# Editing a nanobody against a cupin

The target is a cupin from Alphaproteobacteria: MTMPTVSLFEQAAELAHAVLADWGAVPEPLGDEISHTSGRILTGGGGQFPESGYWRCTPGSWRCEIARAEFCQFLEGECTYTSDDGEIIEIRGGDTAWFPEGWKGRCDVRRTMGKTYVIL

The starting binder is a 118-residue nanobody (VHH): QVQLVESGGGLVQAGGSLRLSCAASRSVNNIYTMGWYRQAPGKQRELVADISIGGGTNYADSVKGRFTIARDNAKNTAYLQMNSLKPEDTAVYYCNAELGGNHGTLLWGQGTQVTVSS

Structure prediction before any mutation:
């Protein structure tokens, strides 16, 4: 029986400058400027949850429906999440957020976002 | 805007077969899981089957051995082969896709009716 191993992002904030895997444009853009995403998996992925990693998202607006509860540690950027019920959440680098499963709304990204995250 | 399109539903006799397709727009990337849910009148929407990008599958107990899910990652398309259909399989079948890295975003199709007559 082998011991489980640790997965590590050394200096995660430096991923803001790294070459990341292309995760494509957001699927439901809401305006002319289309956000593009990229990232790097730390654990899980490929449909295996929990998933953790680093995510980058460029400016644009997009429809967001949260399928699984998610912990986010934002490291850079500026964006606004607006729920379908009208709740407005401003996010900047340094903010920590928990998105419950079933949250629905939109995201308006003004400065490129970078976060580490865990999707349960 | 709808990014998933279902097809293949219809009316079929009990014991018959149907094949559902769900095609995601080419602009949708990073699809981890595709699957089908169904909703019969007066009932809650329930999972029928799903398939991960790596090929792992899950099936509801009520359809195991009768339904087979597959996906073609190059075409962003999933297929549900439904054999030995029963009247209790009658429902609107909804495709969904779960995207990775995008807050676990879940996309839904508009649904396709499957009706199984006795």
């Amino acid at each position: 029986m082998t011991m489980p191993t640790v997965s590590l992002f050394e200096q995660a904030a430096e991923l803001a400058h790294a070459v990341l895997a292309d995760w494509g444009a957001v699927p439901e853009p809401l305006g002319d400027e289309i956000s593009h995403t990229s990232g790097r998996i730390l654990t899980g992925g490929g449909g295996q949850f929990p998933e953790s990693g680093y995510w980058r998202c460029t400016p644009g607006s997009w429809r967001c429906e949260i399928a699984r509860a998610e912990f986010c540690q934002f490291l850079e950027g500026e964006c606004t999440y607006t729920s379908d019920d009208g709740e407005i959440i401003e996010i900047r680098g340094g903010d920590t957020a928990w998105f419950p499963e079933g949250w629905k709304g939109r995201c308006d990204v003004r400065r490129t976002m970078g976060k580490t995250y865990v999707i349960l | 805007q709808v990014q998933l399109v279902e097809s293949g539903g219809g009316l079929v006799q009990a014991g018959g077969s149907l094949r559902l397709s769900c095609a995601a727009s080419r602009s949708v990337n990073n699809i981890y899981t595709m699957g089908w849910y169904r909703q019969a009148p007066g009932k809650q929407r329930e999972l029928v089957a799903d398939i991960s990008i790596g090929g792992g599958t899950n099936y509801a107990d009520s359809v195991k051995g009768r339904f087979t899910i597959a996906r073609d990652n190059a075409k962003n398309t999933a297929y549900l082969q439904m054999n030995s259909l029963k009247p209790e399989d009658t429902a609107v079948y909804y495709c969904n896709a779960e995207l990775g890295g995008n807050h676990g975003t879940l996309l839904w199709g508009q649904g396709t009716q499957v009706t199984v007559s006795s």

The site combines target strand residues, including Trp23, Trp55 and Glu70, with loops carrying Pro27, Gly45–Gly47, Phe49, Ala67 and Arg68. The binder reaches it mainly through CDR1 and CDR3. Numbering is sequential along each chain, not by an antibody scheme.

All structures here are computer models, and every effect on binding is predicted from them, not measured. Each design edits the best binder so far, called the template, and is compared with it.

## Design 1

Does Asn29→Asp + Ser52→Gly + Glu98→Asp + Thr105→Lys undermine what the template does well?

Yes, predicted binding is weaker. In the template, Asn29 rests on the target's Trp23 and Gly24, and Glu98 forms a salt bridge with the target's Arg68. Ser52 and Thr105 make little contact. Aspartate keeps the charge at 98 but shortens its reach, which may matter, though the new complex is too uncertain to tell. The starting binder stays.

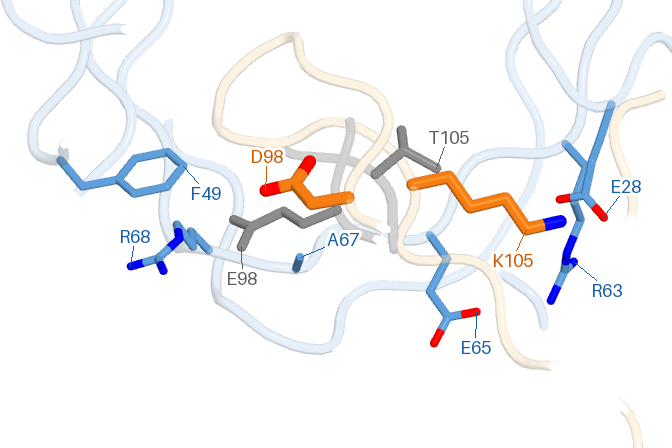
Thr105→Lys + Glu98→Asp on the template's pose, with old side chains gray, new ones orange, and target residues, including Glu65 and Arg68, blue. In every panel, a dashed line is a polar contact in that particular model; a bond that most other predictions lack is treated as absent in the text.

## Design 2

Would Thr33→Ile + Glu98→Tyr + Gly101→Asp + Leu106→Gln leave the binder binding any differently?

Yes, more strongly, by prediction. Ile33 gains a contact with the target's Gly47, and Tyr98 gives up the salt bridge but still lies against the target's Phe49, a natural partner for a ring. Asp101 only grazes the target, and Gln106 loses the leucine's contact with target Ala67.

As the binder shifts, its Asn102 hydrogen-bonds to the target's Glu70 and Lys115, while its His103 lets go of Glu70. No single edit can be credited, and all four enter the template.

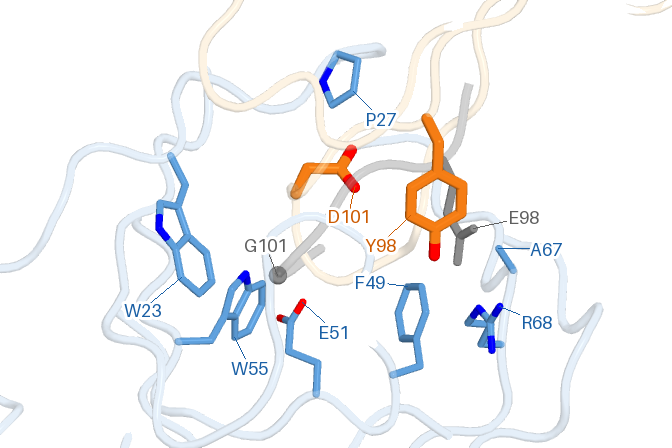
Glu98→Tyr + Gly101→Asp near the target's Phe49, Trp55 and Arg68.

## Design 3

What is the binding outcome of Tyr32→Leu + Ile53→Val + Leu99→Lys?

A large predicted reduction, with no reliable placement of the binder. The template's Tyr32 covers the target's Gly45–Gly47 and hydrogen-bonds to its Glu51, while Ile53 touches target Gly46 and Leu99 target Pro27. Glycines leave backbone exposed, which plausibly suits a flat ring better than a branched leucine. Lysine also brings charge to a nonpolar contact. The template stands.

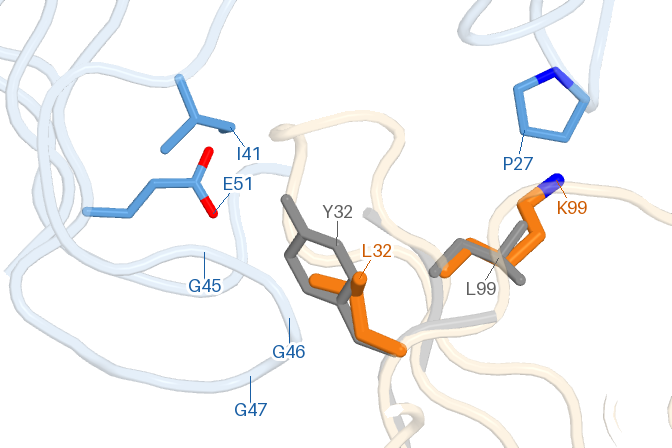
Tyr32→Leu + Leu99→Lys on the template's pose, beside the target's Gly45–Gly47 and Pro27.

## Design 4

Does Tyr32→His + Thr105→Tyr hurt binding?

Yes, badly, in the prediction. Histidine keeps a ring at binder position 32, but a smaller, more polar one that may cover the target's glycine loop less well. Tyrosine adds bulk where Thr105 meets the target's Pro27. Without a trustworthy pose, either edit could be responsible, and neither is kept.

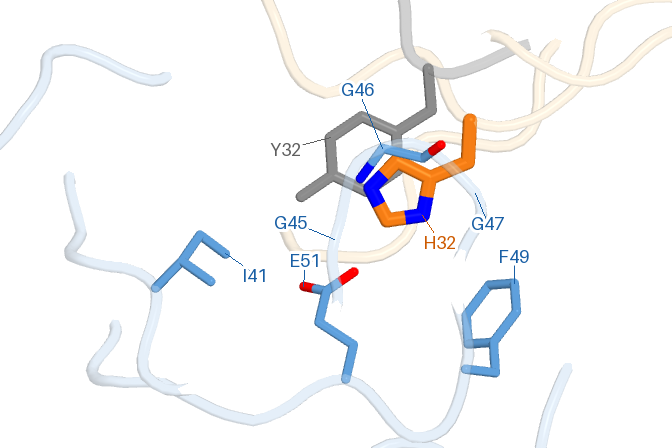
Tyr32→His beside the target's Gly45–Gly47, Phe49 and Glu51.

## Design 5

How is the favourability of binding affected by Tyr32→Ile + Ser52→Ala + Gly104→Arg?

It is predicted to fall steeply, and no convincing complex emerges. Ser52 and Gly104 only brush the target, at Gly46 and Ala67 respectively, so the clearest loss is the ring and hydroxyl of Tyr32. A long, charged arginine could also be hard to accommodate. The edits are dropped.

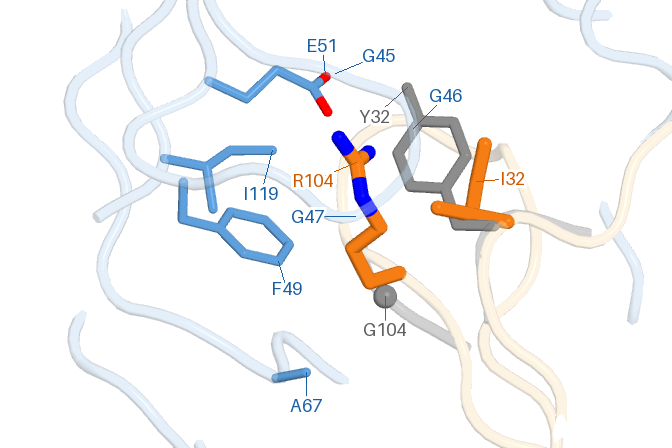
Tyr32→Ile + Gly104→Arg on the template's pose, near the target's Gly45–Gly47 and Ala67.

## Design 6

How would you describe the impact of Asp101→Tyr + Gly104→Asn on binding?

Positive, most likely, according to the model. Two marginal positions become real contacts. Tyr101 lies against the target's Trp23, pairing two aromatics. Asn104 hydrogen-bonds to the target's Glu70 and the backbone of its Ala67 and Arg68, and nestles against its Arg68 and Ile119. A short amide, able to both donate and accept hydrogen bonds, seems well matched here.

The pose shifts, with the binder's Thr105 now bonding to the target's Glu65 backbone and its His103 releasing target Ile66 and Ala67. Both edits join the template.

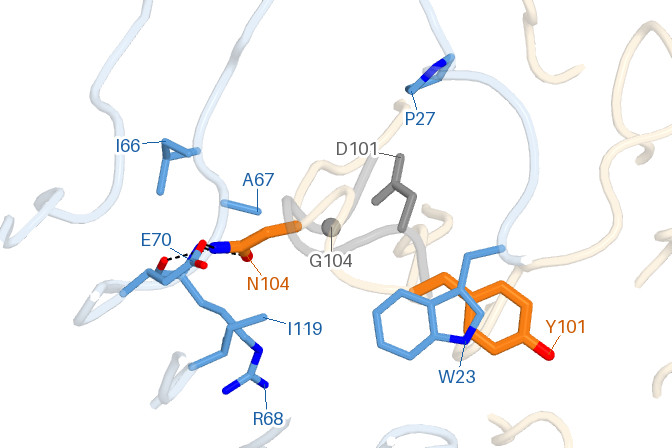
Gly104→Asn + Asp101→Tyr among the target's Trp23, Ala67, Arg68 and Glu70.

## Design 7

Does Arg26→Tyr + Tyr98→Gly undermine the template's hold on the target?

Yes, predicted binding drops sharply, and the pose becomes uncertain. Arg26 has no stable contact, whereas Tyr98 now spans the target's Phe49, Ala67 and Arg68. Glycine removes that whole side chain and can loosen CDR3, making it the likelier cause. The template is unchanged.

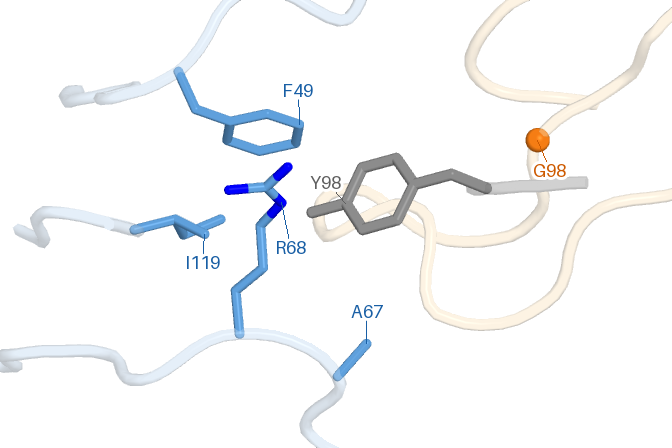
Tyr98→Gly beside the target's Phe49, Ala67 and Arg68.

## Design 8

Would Tyr98→Leu + Asn104→Asp make the binder bind any differently?

Yes, much more weakly, the model suggests, with no dependable pose. Leucine lacks the flat face that Tyr98 offers the target's Phe49. Aspartate matches asparagine in size, but loses the side-chain hydrogen-bond donor and would bring negative charge near the target's Glu70. Either could explain the result, and both are discarded.

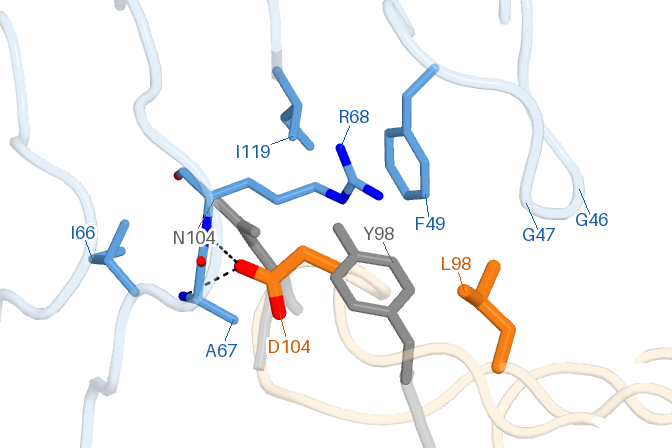
Asn104→Asp + Tyr98→Leu near the target's Phe49, Ala67 and Arg68.

## Design 9

What is the outcome of Tyr32→Lys + Tyr101→Met + Thr105→Tyr + Gln106→Trp?

A large loss of predicted binding. The binder gives up its rings against the target's glycine loop and Trp23, and gains bulky ones where Thr105 and Gln106 meet the target's Glu65 and Ala67. Lost packing and crowding are both plausible, but no reliable structure separates them. The template stays.

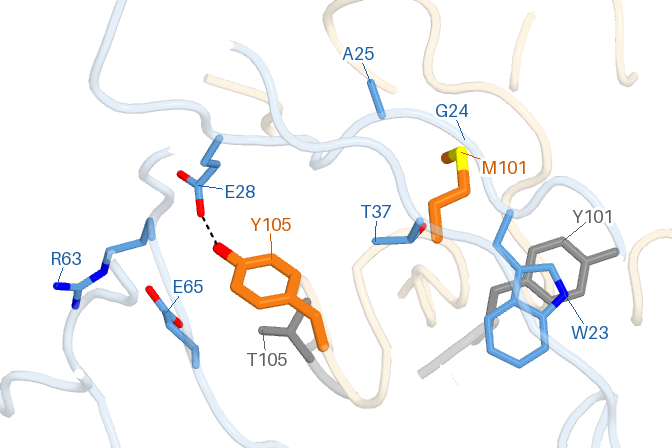
Thr105→Tyr + Tyr101→Met near the target's Trp23, Arg63 and Glu65.

## Design 10

Does Tyr98→Trp + Asn104→His hurt binding?

Yes, the predicted damage is severe, and the binder cannot be placed with confidence. Tryptophan is still aromatic and histidine can still hydrogen-bond, but both are larger than what they replace. Since both positions touch the target's Ala67 and Arg68, size and geometry may matter as much as chemical class. Neither edit is retained.

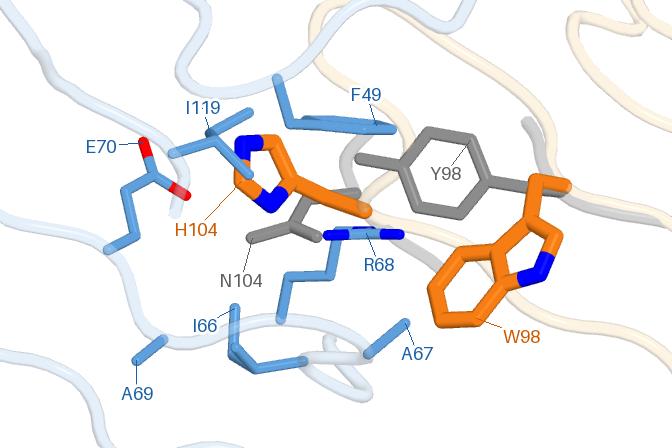
Asn104→His + Tyr98→Trp on the template's pose, near the target's Phe49, Arg68 and Glu70.

## Design 11

How does the favourability of binding respond to Tyr32→His + Ile53→Gln + Tyr101→Phe + Asn104→Leu?

It goes far down in the prediction. In a shifted pose, His32 touches only Gly46 of the target's three glycines, and Gln53 loses its contact there. Leu104 trades the asparagine's network for a backbone hydrogen bond to the target's Glu65, which the binder's Thr105 releases. Phe101 still meets the target's Trp23, so that contact appears not to need a hydroxyl. The template stands.

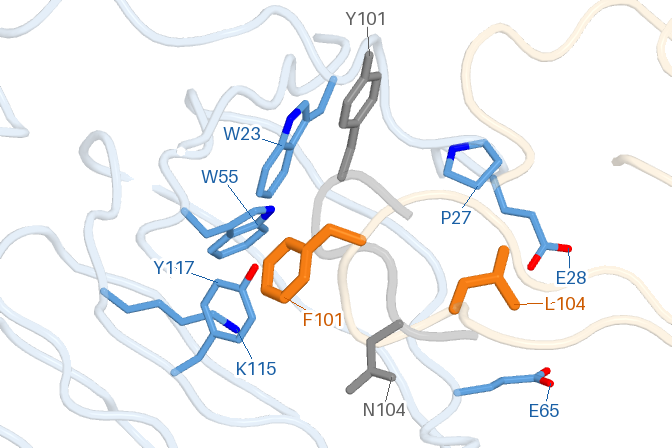
Asn104→Leu + Tyr101→Phe, with the old binder laid onto the new pose, near the target's Trp23 and Glu65.

## Design 12

How would you describe the impact of Tyr32→His + Asn104→Met?

Strongly negative, most likely: predicted binding is far weaker and the pose unresolved. Methionine cannot replace the amide's hydrogen bonds to the target's Glu70 and nearby backbone. However, histidine at binder position 32 also features in the losses of designs 4 and 11, so methionine cannot be singled out. Both are dropped.

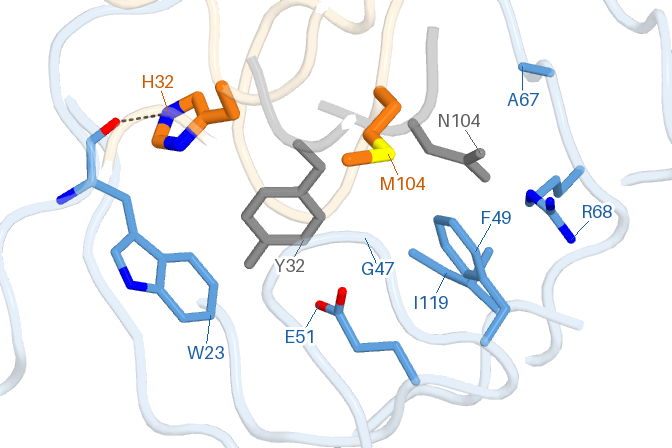
Asn104→Met + Tyr32→His near the target's Gly47, Ala67 and Arg68.

## Design 13

Does Ile33→Thr + Leu99→Phe undermine what the template achieves?

Yes, predicted binding weakens. Phe99 still rests on the target's Pro27, but the smaller, more polar Thr33 loses target Gly47. Elsewhere, the binder's Asn104 stops packing against target Arg68, while its His103 picks up target Thr37. This hints that Ile33 is useful, although phenylalanine may disturb CDR3. The template is kept.

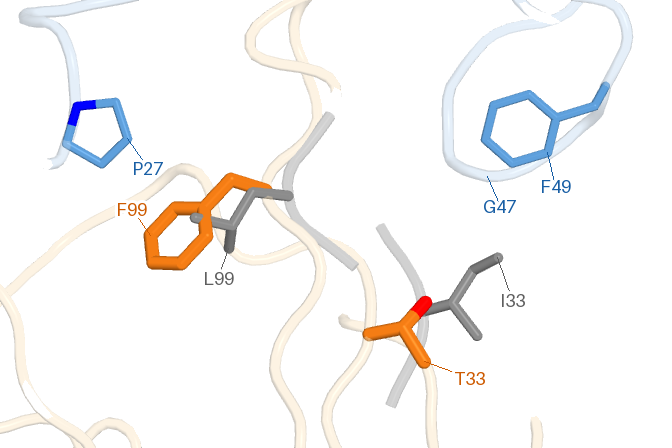
Leu99→Phe + Ile33→Thr near the target's Pro27, Gly47 and Phe49.

## Design 14

Would Val28→Ile + Asn30→Ile + Gln106→Leu leave binding any different?

Yes, it is predicted to be stronger. Binder positions 28 and 30 make no lasting contact before or after, and Leu106, the starting residue restored, touches the target's Ala67 just as glutamine does. Leucine may suit that methyl group better, but the contacts do not explain the gain. All three edits enter the template.

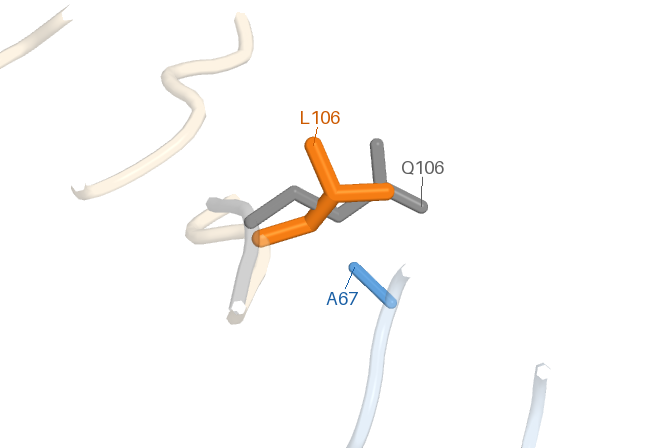
Gln106→Leu beside the target's Ala67.

## Design 15

What is the binding outcome of Ile30→Asn + Tyr98→Glu + Leu99→Val?

A large predicted reduction. Glu98 regains the salt bridge to the target's Arg68 but leaves its Phe49. The shorter Val99 no longer reaches target Pro27, and Asn30 only skims target Trp23. In the shifted pose, the binder's Tyr32 gains target Phe49 and Glu51 but loses Gly45, and its Ile33 loses target Gly47. The new polar contacts apparently do not repay the lost packing. The template stays.

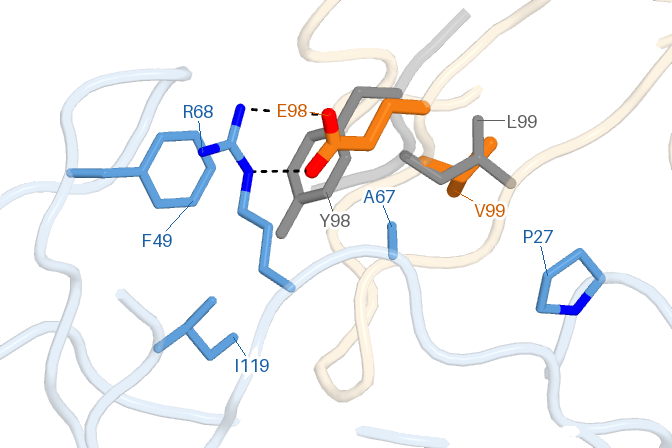
Tyr98→Glu + Leu99→Val near the target's Pro27, Phe49 and Arg68.

## Design 16

Does Tyr101→Thr + Asn104→Phe hurt binding?

Yes, greatly, by prediction, and no credible pose is found. Threonine offers much less surface to the target's Trp23, while phenylalanine puts a bulky ring where an amide bonds to the target's Glu70. Both sites probably suffer, and the edits are set aside.

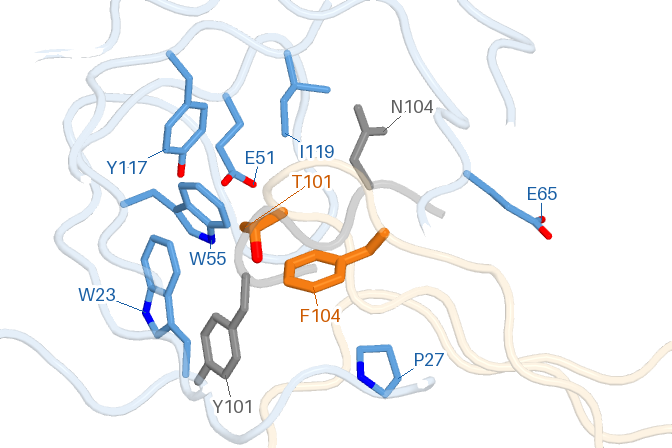
Asn104→Phe + Tyr101→Thr near the target's Trp23, Trp55 and Glu65.

## Design 17

How is the favourability of binding affected by Tyr32→Arg + Ile53→Val + Leu99→Arg?

Its predicted value falls steeply. As in design 3, charge replaces a nonpolar contact with the target's Pro27, and less hydrophobic surface faces its glycine loop. The nearby target residues Glu28 and Glu51 might seem to invite arginines, but no reliable complex supports such pairing. The template is unchanged.

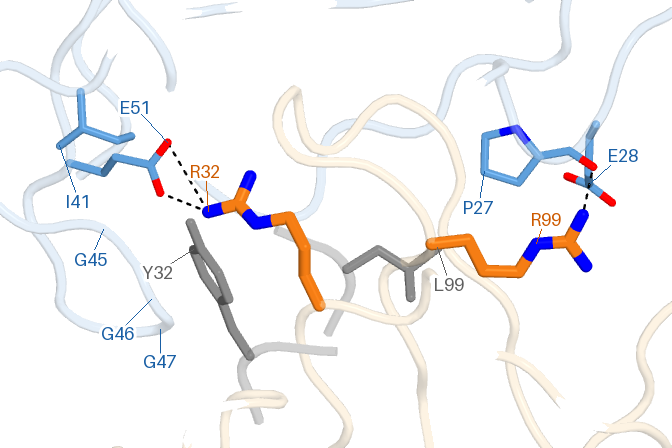
Tyr32→Arg + Leu99→Arg near the target's Pro27, Glu28, Gly45–Gly47 and Glu51.

## Design 18

How would you describe the impact of Ile53→His + Leu99→Trp + Tyr101→Ile + Asn102→Met?

Very negative, most likely, since the model predicts much weaker binding and no settled pose. The template's Asn102 lies against the target's Trp55 and Tyr117 while hydrogen-bonding to its Glu70 and Lys115, a dual role methionine is unlikely to fill. The other edits remove the ring facing target Trp23 and put rings against target Gly46 and Pro27, so the cause is unclear. None is kept.

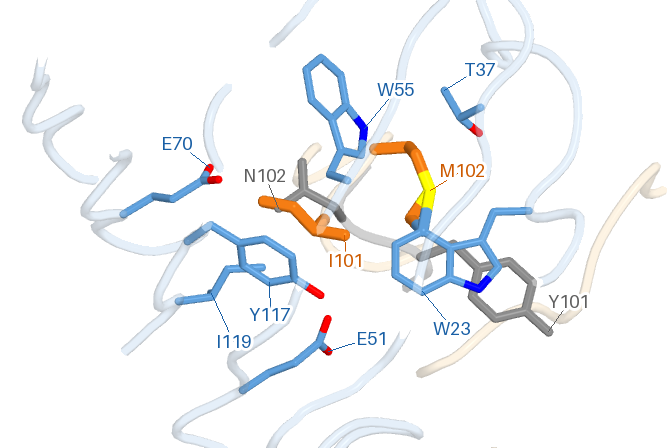
Asn102→Met + Tyr101→Ile among the target's Trp23, Trp55, Glu70 and Tyr117.

## What the target wants

Design 14 is the best overall, with a confidently modelled interface and far stronger predicted binding than the start. It carries Val28→Ile + Asn30→Ile + Thr33→Ile + Glu98→Tyr + Gly101→Tyr + Gly104→Asn.

Its sequence is: QVQLVESGGGLVQAGGSLRLSCAASRSINIIYIMGWYRQAPGKQRELVADISIGGGTNYADSVKGRFTIARDNAKNTAYLQMNSLKPEDTAVYYCNAYLGYNHNTLLWGQGTQVTVSS

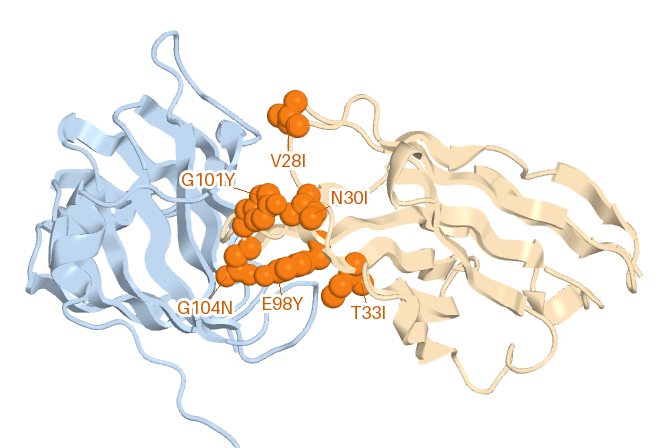
The final complex, with the target pale blue, the binder pale orange and side chains that differ from the start as orange spheres.

Because edits always come in groups, individual preferences are inferences. The predictions favor tyrosines at three binder positions: 32 over the target's Gly45–Gly47, 98 against its Phe49, Ala67 and Arg68, and 101 against its Trp23. They favor compact, neutral amides at binder positions 102 and 104, both bonding to the target's Glu70, with Asn102 also reaching its Lys115 and Asn104 its Ala67–Arg68 backbone.

Around this core, the binder's Ile33 and Ile53 meet the target's glycine loop, Leu99 and His103 its Pro27, Leu106 its Ala67, and Thr105 its Glu65 backbone. The predictions argue against replacing Tyr32, exchanging Tyr98 for a smaller or larger residue, putting charge at 99, adding a bulky ring at 105, or trading either asparagine for a hydrophobic side chain, and at 104 they also disfavor charge or added bulk.